# Redesigning a nanobody against a peanut BTB domain protein

The target is a BTB domain-containing protein from Arachis hypogaea: MSIGSCQAFINYLYGVIEDEEFFKHRLELLHAANKYDICDLRDVCSESLAEDIDSSNVLERLQDSYLYQLPKLKLHCMQYLVKFGRIFDIKDDFDAFLQTVDKDLVIQLLGEVLSVWKGS

The starting nanobody, numbered sequentially rather than by an antibody scheme: EVQLQASGGGLVQPGGSLRLSCAASGITLSDYNMSWYRQAPGKQREVVATIYAGGRALYQDSVEGRFTISRDMAKNTVYLQMNSLKPEDTAVYFCNARDPYYSRKNYWGQGTQVTVSS

Backbone model:
Amino acid sequence: MSIGSCQAFINYLYGVIEDEEFFKHRLELLHAANKYDICDLRDVCSESLAEDIDSSNVLERLQDSYLYQLPKLKLHCMQYLVKFGRIFDIKDDFDAFLQTVDKDLVIQLLGEVLSVWKGS
Amino acid sequence: EVQLQASGGGLVQPGGSLRLSCAASGITLSDYNMSWYRQAPGKQREVVATIYAGGRALYQDSVEGRFTISRDMAKNTVYLQMNSLKPEDTAVYFCNARDPYYSRKNYWGQGTQVTVSS
Repeated sequence: MSIGSCQAFINYLYGVIEDEEFFKHRLELLHAANKYDICDLRDVCSESLAEDIDSSNVLERLQDSYLYQLPKLKLHCMQYLVKFGRIFDIKDDFDAFLQTVDKDLVIQLLGEVLSVWKGS
Repeated sequence: EVQLQASGGGLVQPGGSLRLSCAASGITLSDYNMSWYRQAPGKQREVVATIYAGGRALYQDSVEGRFTISRDMAKNTVYLQMNSLKPEDTAVYFCNARDPYYSRKNYWGQGTQVTVSS
């Protein structure tokens, strides 16, 4: 944890964190919230991270959502991936991800793909 | 121009350790997804480990717990620490960088041979 992220975490705990500082350190704050079991911080981080998913962050956020059991963030990441063929924009990264991610998450992804396919 | 220089391979006994290095130039490691791949004779190239731009690491099941991918931002270098090596880890190992925004920009280093035999 960097000096900046440690300071953001302390500022959160004392109720003095500014919105810009929170936004800058969202991922580190999520990791700390999970490590120390701080449910309110975990929820706020998860909700914030779900709002700006894009191709550069979706796979890492999907893995974090699976690891930390964040069902809302996980759903948003999966929906981003399976709609409009966005997987093809990051095909090489997605192929590597599938070879290294937990099989249970692969099965969940397959379920989401099949749900979208059936609804067409 | 992006260059990836992989090194650190060699011959080692089963149970031994090696550390592979991938020195990068022309990129900033925090902007790229960095992977180690390997290719054994007669087999397709497969991913071994990835460290994502944000720092999350993922591993192929067969190496999880034995291999550790890491990076040193000051040296702009990615490492693969390989412990408890097995004969099935014998392969040519390749360093790879993928730009998550420009999906067709894929960079490969030269391979480094790892041989595990008694």

Every structure and binding effect described here is predicted by computation, not measured.

## N33→S

Can serine stand in for the binder's N33, a CDR1 residue that rests against and hydrogen-bonds to the target's D93? The replacement is expected to reduce affinity sharply. No reliable complex emerges, perhaps because serine is too short to reach D93.

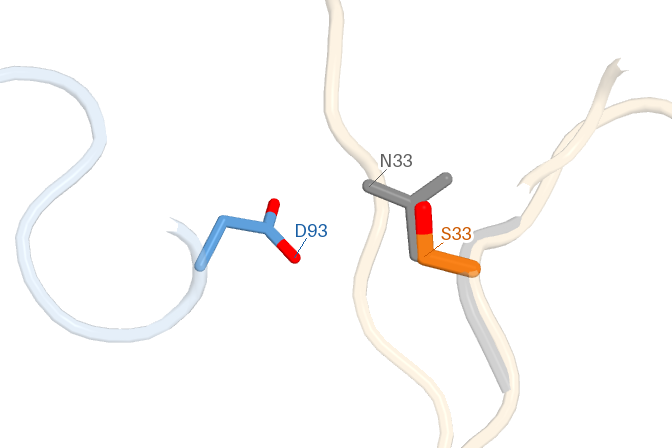
N33→S beside the target's D93, with the old side chain gray, the new one orange and target residues blue. In every panel, a dashed line is a polar contact in that particular model; only those that persist from model to model count as bonds in the text.

## Y101→H

What about histidine in CDR3, where Y101 leans on and hydrogen-bonds to the target's S56? This mutant is expected to enhance affinity and becomes the baseline. H101 still touches S56 without the bond, while the binder's S103 gains contact with the target's D93 and a hydrogen bond to its I90 backbone. The smaller ring may let the loop settle differently.

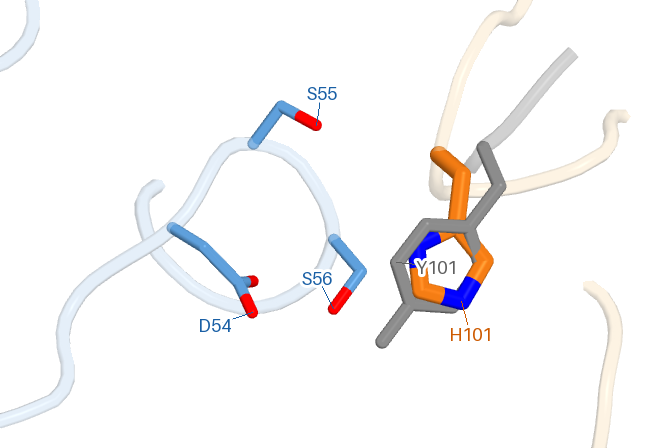
Y101→H near the target's D54, S55 and S56.

## R104→I

Does CDR3 need R104, which only grazes the target's F88 and D92? With isoleucine, a large loss of affinity is expected. The binder has no dependable placement, and such faint contacts don't explain why.

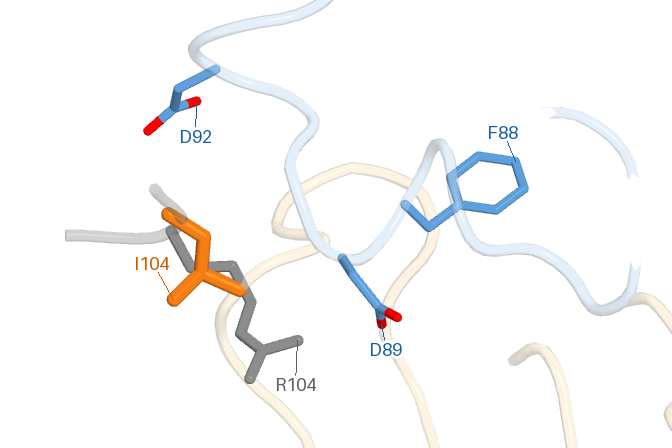
R104→I near the target's F88, D89 and D92.

## Y52→K

In CDR2, Y52 lies against the target's E60. Would positively charged lysine suit that acid? Affinity is expected to fall steeply. No convincing complex forms, suggesting that opposite charge cannot substitute for tyrosine's broad ring.

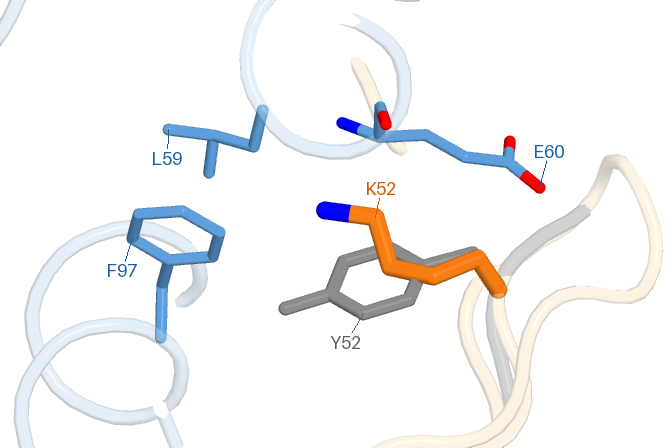
Y52→K near the target's L59, E60 and F97.

## T50→P/Y59→F/Y102→V

What happens when three marginal contacts change? T50 and Y59 in CDR2 brush the target's A96 and T100 respectively, and Y102 in CDR3 brushes its D89. The trio is expected to enhance affinity, and joins H101 in the baseline.

The binder's P50 and L58 now nestle against the target's T100, F59 still skims it, and V102 makes no lasting contact. The binder's N33 lets go of D93, and its framework V47 loses a backbone hydrogen bond to the target's Q99. Closer nonpolar packing around T100 may outweigh those losses, though no single replacement can take the credit.

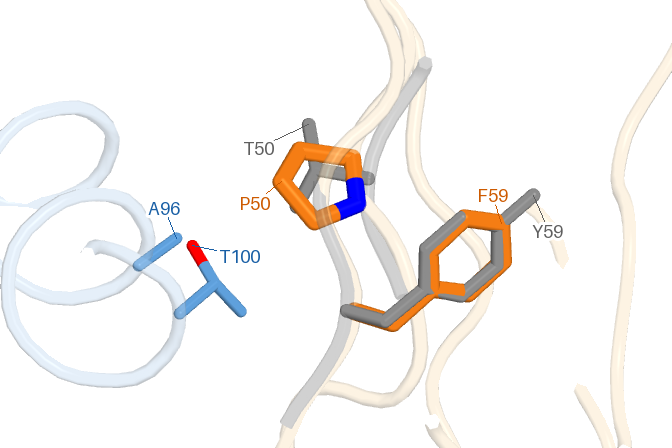
T50→P and Y59→F near the target's A96 and T100.

## L58→N

Can a polar side chain replace CDR2's L58, which sits against the target's Q63, F97, T100 and V101? Expected affinity is essentially unchanged, so the baseline keeps leucine.

N58 retains T100 and hydrogen-bonds to Q63, but gives up F97 and V101. The binder's Y52 also bonds to Q63 and its N33 to D93, while its R56 loses a bond to the target's Y68. New polar contacts seem to offset the losses.

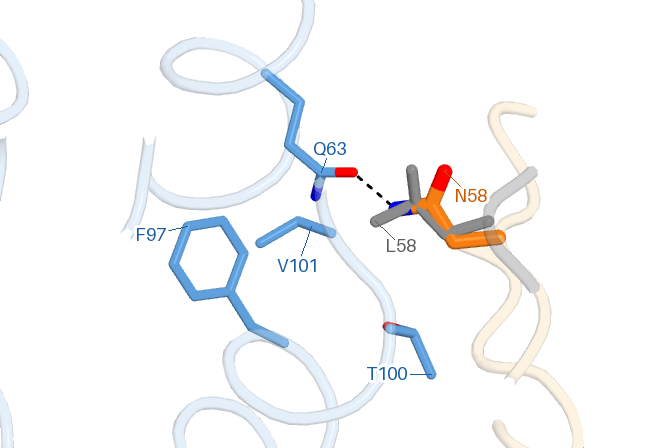
L58→N among the target's Q63, F97, T100 and V101.

## F59→H/R98→Y/R104→V

CDR3's R98 forms a salt bridge with the target's D93, while F59 skims the target's T100 and R104 its F88 and D89. Can all three change? The mutant is expected to reduce affinity greatly and lacks a credible docked structure. Removing two positive charges beside an acidic stretch is a plausible cause.

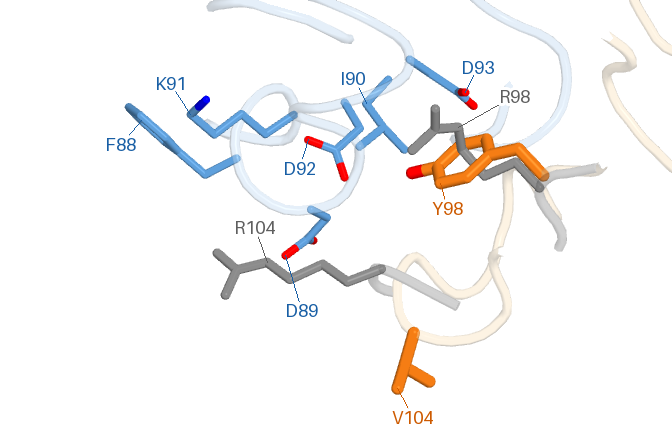
R98→Y and R104→V near the target's F88, D89, D92 and D93.

## P50→V/F59→I/H101→Y

How does restoring tyrosine at 101 fare alongside two branched side chains? In the baseline, P50 presses on the target's T100, F59 grazes it, and H101 no longer has a stable partner. A steep drop in affinity is expected.

Y101 recovers its hydrogen bond to the target's S56, and the binder's N33 its bond to D93, but V50 and I59 only brush T100. Looser packing there may contribute, as may undoing the earlier histidine replacement.

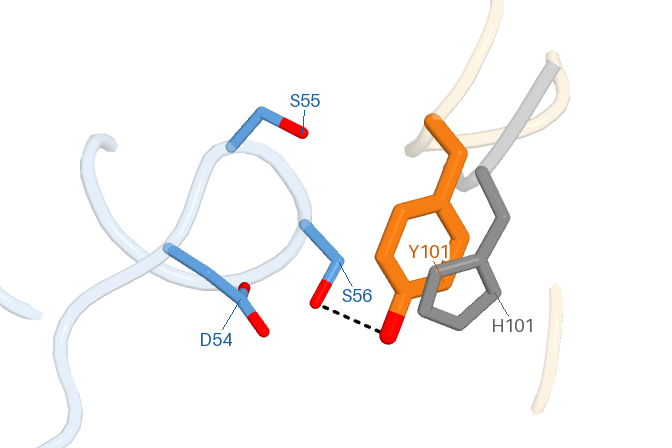
H101→Y near the target's D54, S55 and S56.

## P50→R

Is there room for arginine where P50 meets the target's T100? Expected affinity plunges. The model cannot place the binder with confidence, perhaps because a long, charged side chain crowds this snug spot.

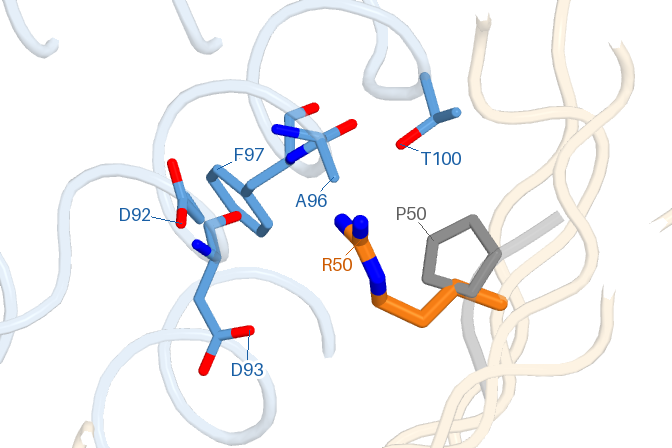
P50→R near the target's D93, A96, F97 and T100.

## Y52→N/F59→Y/S103→A

Y52 rests on the target's E60, while F59 and S103 lightly touch its T100 and D89 respectively. Are these replacements tolerated together? They are expected to reduce affinity severely. No trustworthy complex results, and losing Y52 is the likeliest cause, given the lysine mutant.

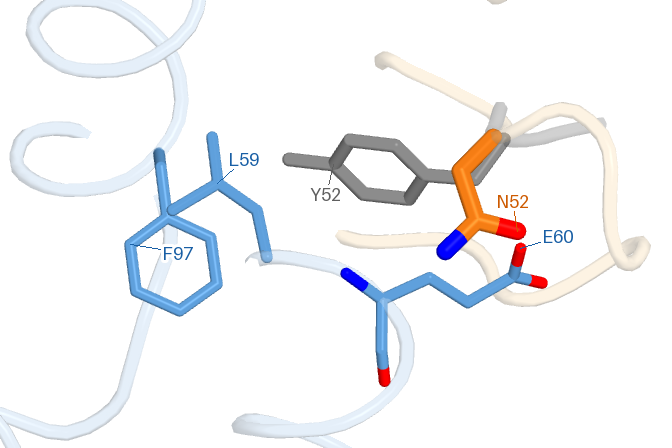
Y52→N near the target's L59, E60 and F97.

## A53→G/G54→D/R56→N

Can the tip of CDR2 be rebuilt? A53 grazes the target's E60, and the backbones of G54 and R56 hydrogen-bond to it. R56 also lies against the target's E60 and Q63, forms a salt bridge with D64 and bonds to Y68.

This mutant is expected to bind far more weakly, and its position is unresolved. It removes a positive charge and adds a negative one beside two target acids, which probably repel it.

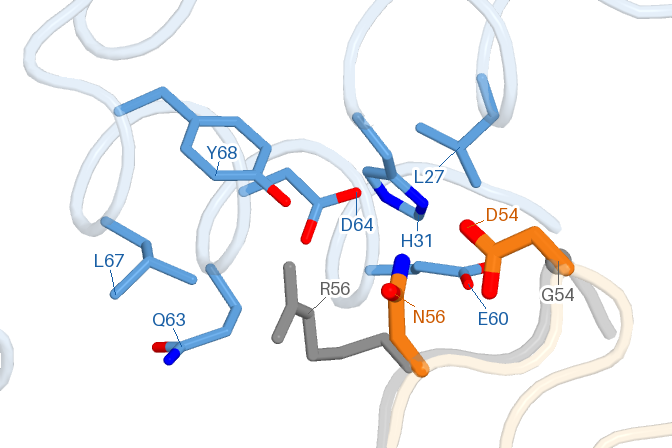
G54→D and R56→N near the target's E60, Q63, D64 and Y68.

## Y52→H

Could a smaller ring take over Y52's contact with the target's E60? Histidine is expected to reduce affinity heavily. Without a reliable complex the reason is uncertain, but tyrosine's size and shape may matter.

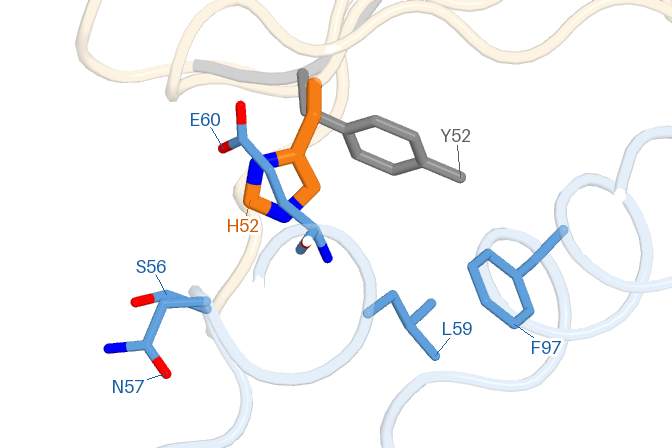
Y52→H near the target's L59, E60 and F97.

## R98→Y

What if only R98, the salt-bridge partner of the target's D93, becomes tyrosine? A major loss of affinity is expected. This replacement alone leaves the binding arrangement in doubt, probably because neutral tyrosine cannot supply the charge pairing.

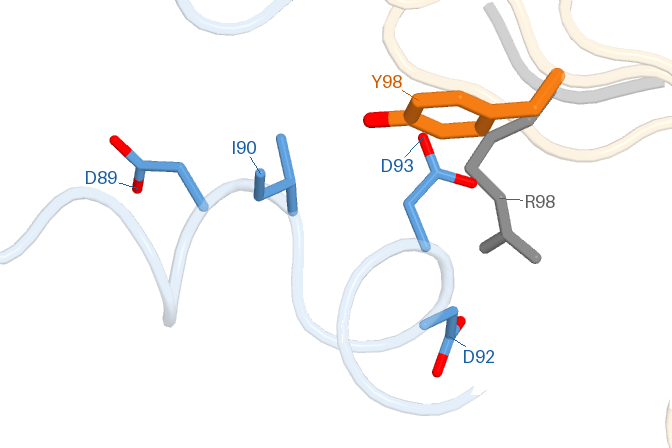
R98→Y near the target's D89, D92 and D93.

## Y52→K on the current baseline

Does lysine fare differently at Y52, still against the target's E60, now that the baseline carries P50, F59 and V102? Expected affinity again drops sharply. No credible complex appears, so the apparent need for tyrosine spans both backgrounds.

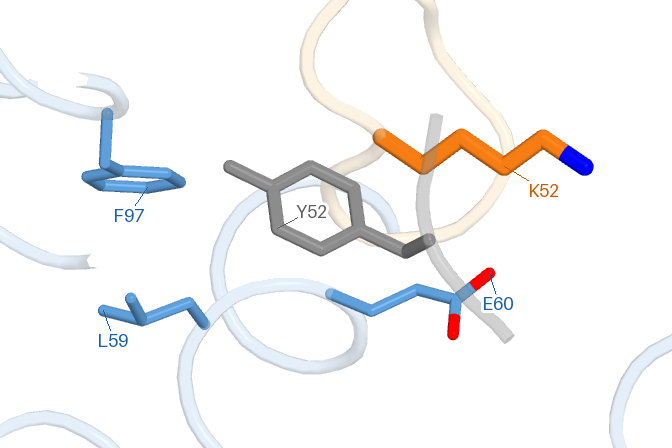
Y52→K beside the target's L59, E60 and F97.

## G54→W

G54 hydrogen-bonds to the target's E60 through its backbone. Can it carry a bulky side chain? Tryptophan is expected to reduce affinity drastically. The binder finds no clear placement, possibly because the turn needs glycine's small size and flexibility.

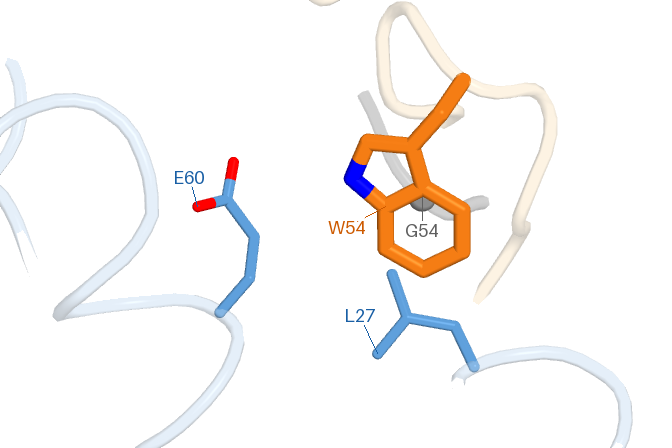
G54→W near the target's L27 and E60.

## F59→T/R98→H/P100→A

Can histidine maintain R98's pairing with the target's D93 while two light contacts also change? F59 brushes the target's T100, and CDR3's P100 its S55 and S56. Much weaker binding is expected. The complex is uncertain, and short, mostly neutral histidine is probably a poor substitute, though the other replacements may contribute.

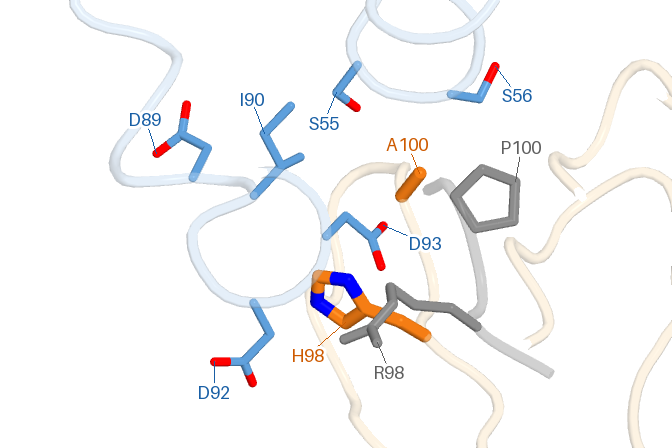
R98→H and P100→A near the target's S55, S56, D92 and D93.

## Y52→W/F59→D/R98→F

What about tryptophan for Y52 at the target's E60, aspartate for F59 near its T100, and phenylalanine for R98 at its D93? The combination is expected to reduce affinity profoundly. It yields no dependable complex. Losing the salt bridge could suffice, so tryptophan's own effect remains unknown.

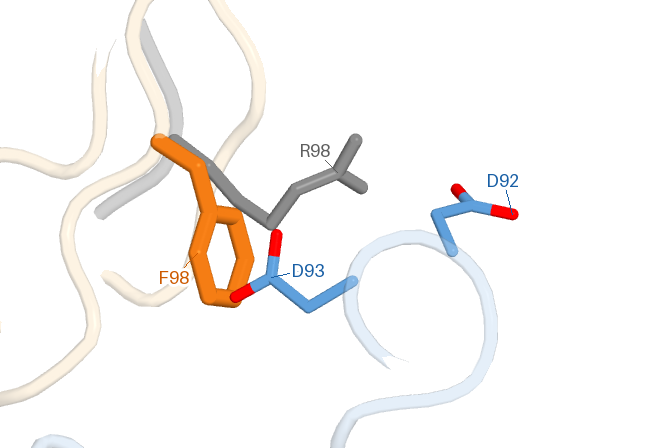
R98→F near the target's D92 and D93.

## G54→S/L58→Y/R104→K

G54's backbone bonds to the target's E60, L58 covers its Q63, F97, T100 and V101, and R104 skims its F88 and D89. How do serine, tyrosine and lysine compare? Expected affinity is far lower.

S54 hydrogen-bonds to E60, Y58 touches Q63 and bonds to the target's D64, and K104 grazes its D92. The binder's N33 and V47 regain their hydrogen bonds, but its G55 and R56 lose their backbone bonds to E60. A disturbed CDR2 turn and lost nonpolar packing probably outweigh the gains.

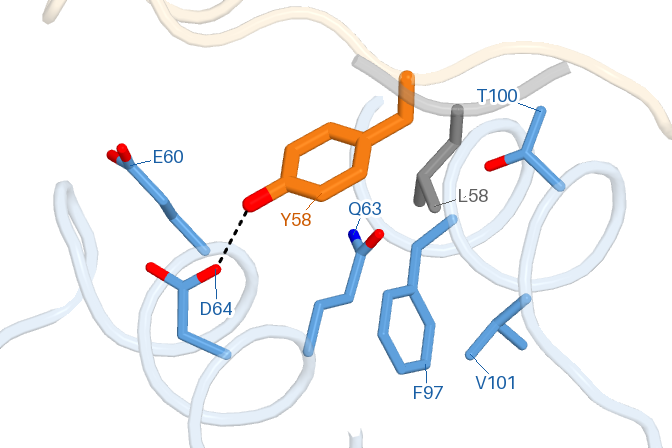
L58→Y near the target's Q63, D64, F97, T100 and V101.

## What this target wants from a binder

The best design carries T50→P/Y59→F/Y101→H/Y102→V. It has a confidently modelled interface and is expected to bind far more strongly than the starting nanobody.

Its sequence is: EVQLQASGGGLVQPGGSLRLSCAASGITLSDYNMSWYRQAPGKQREVVAPIYAGGRALFQDSVEGRFTISRDMAKNTVYLQMNSLKPEDTAVYFCNARDPHVSRKNYWGQGTQVTVSS

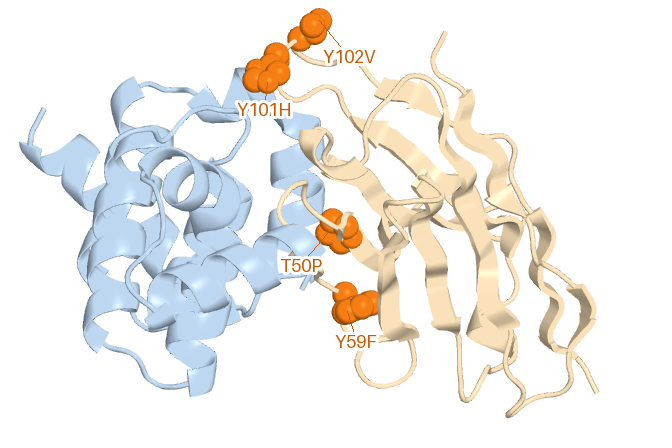
The final complex, with the target pale blue, the binder pale orange and the changed side chains as orange spheres.

The predictions favor a binder whose CDR2 grips the target's E60, with tyrosine at 52 and a glycine-rich turn offering backbone hydrogen bonds from 54, 55 and 56. Arginines at 56 and 98 pair with the target's D64 and D93.

They also favor compact nonpolar side chains, the binder's V47, P50 and L58, over the target's patch of A96, F97, Q99, T100 and V101, although asparagine does about as well at 58. Histidine is preferred at 101. R104 seems worth keeping despite its faint contacts, and serine at 33 fared badly in the starting design.

The predictions argue against removing the binder's arginines, replacing Y52, or adding bulk at 50 or 54. Extra hydrogen bonds alone are no guide, since several mutants gain them without any rise in expected affinity.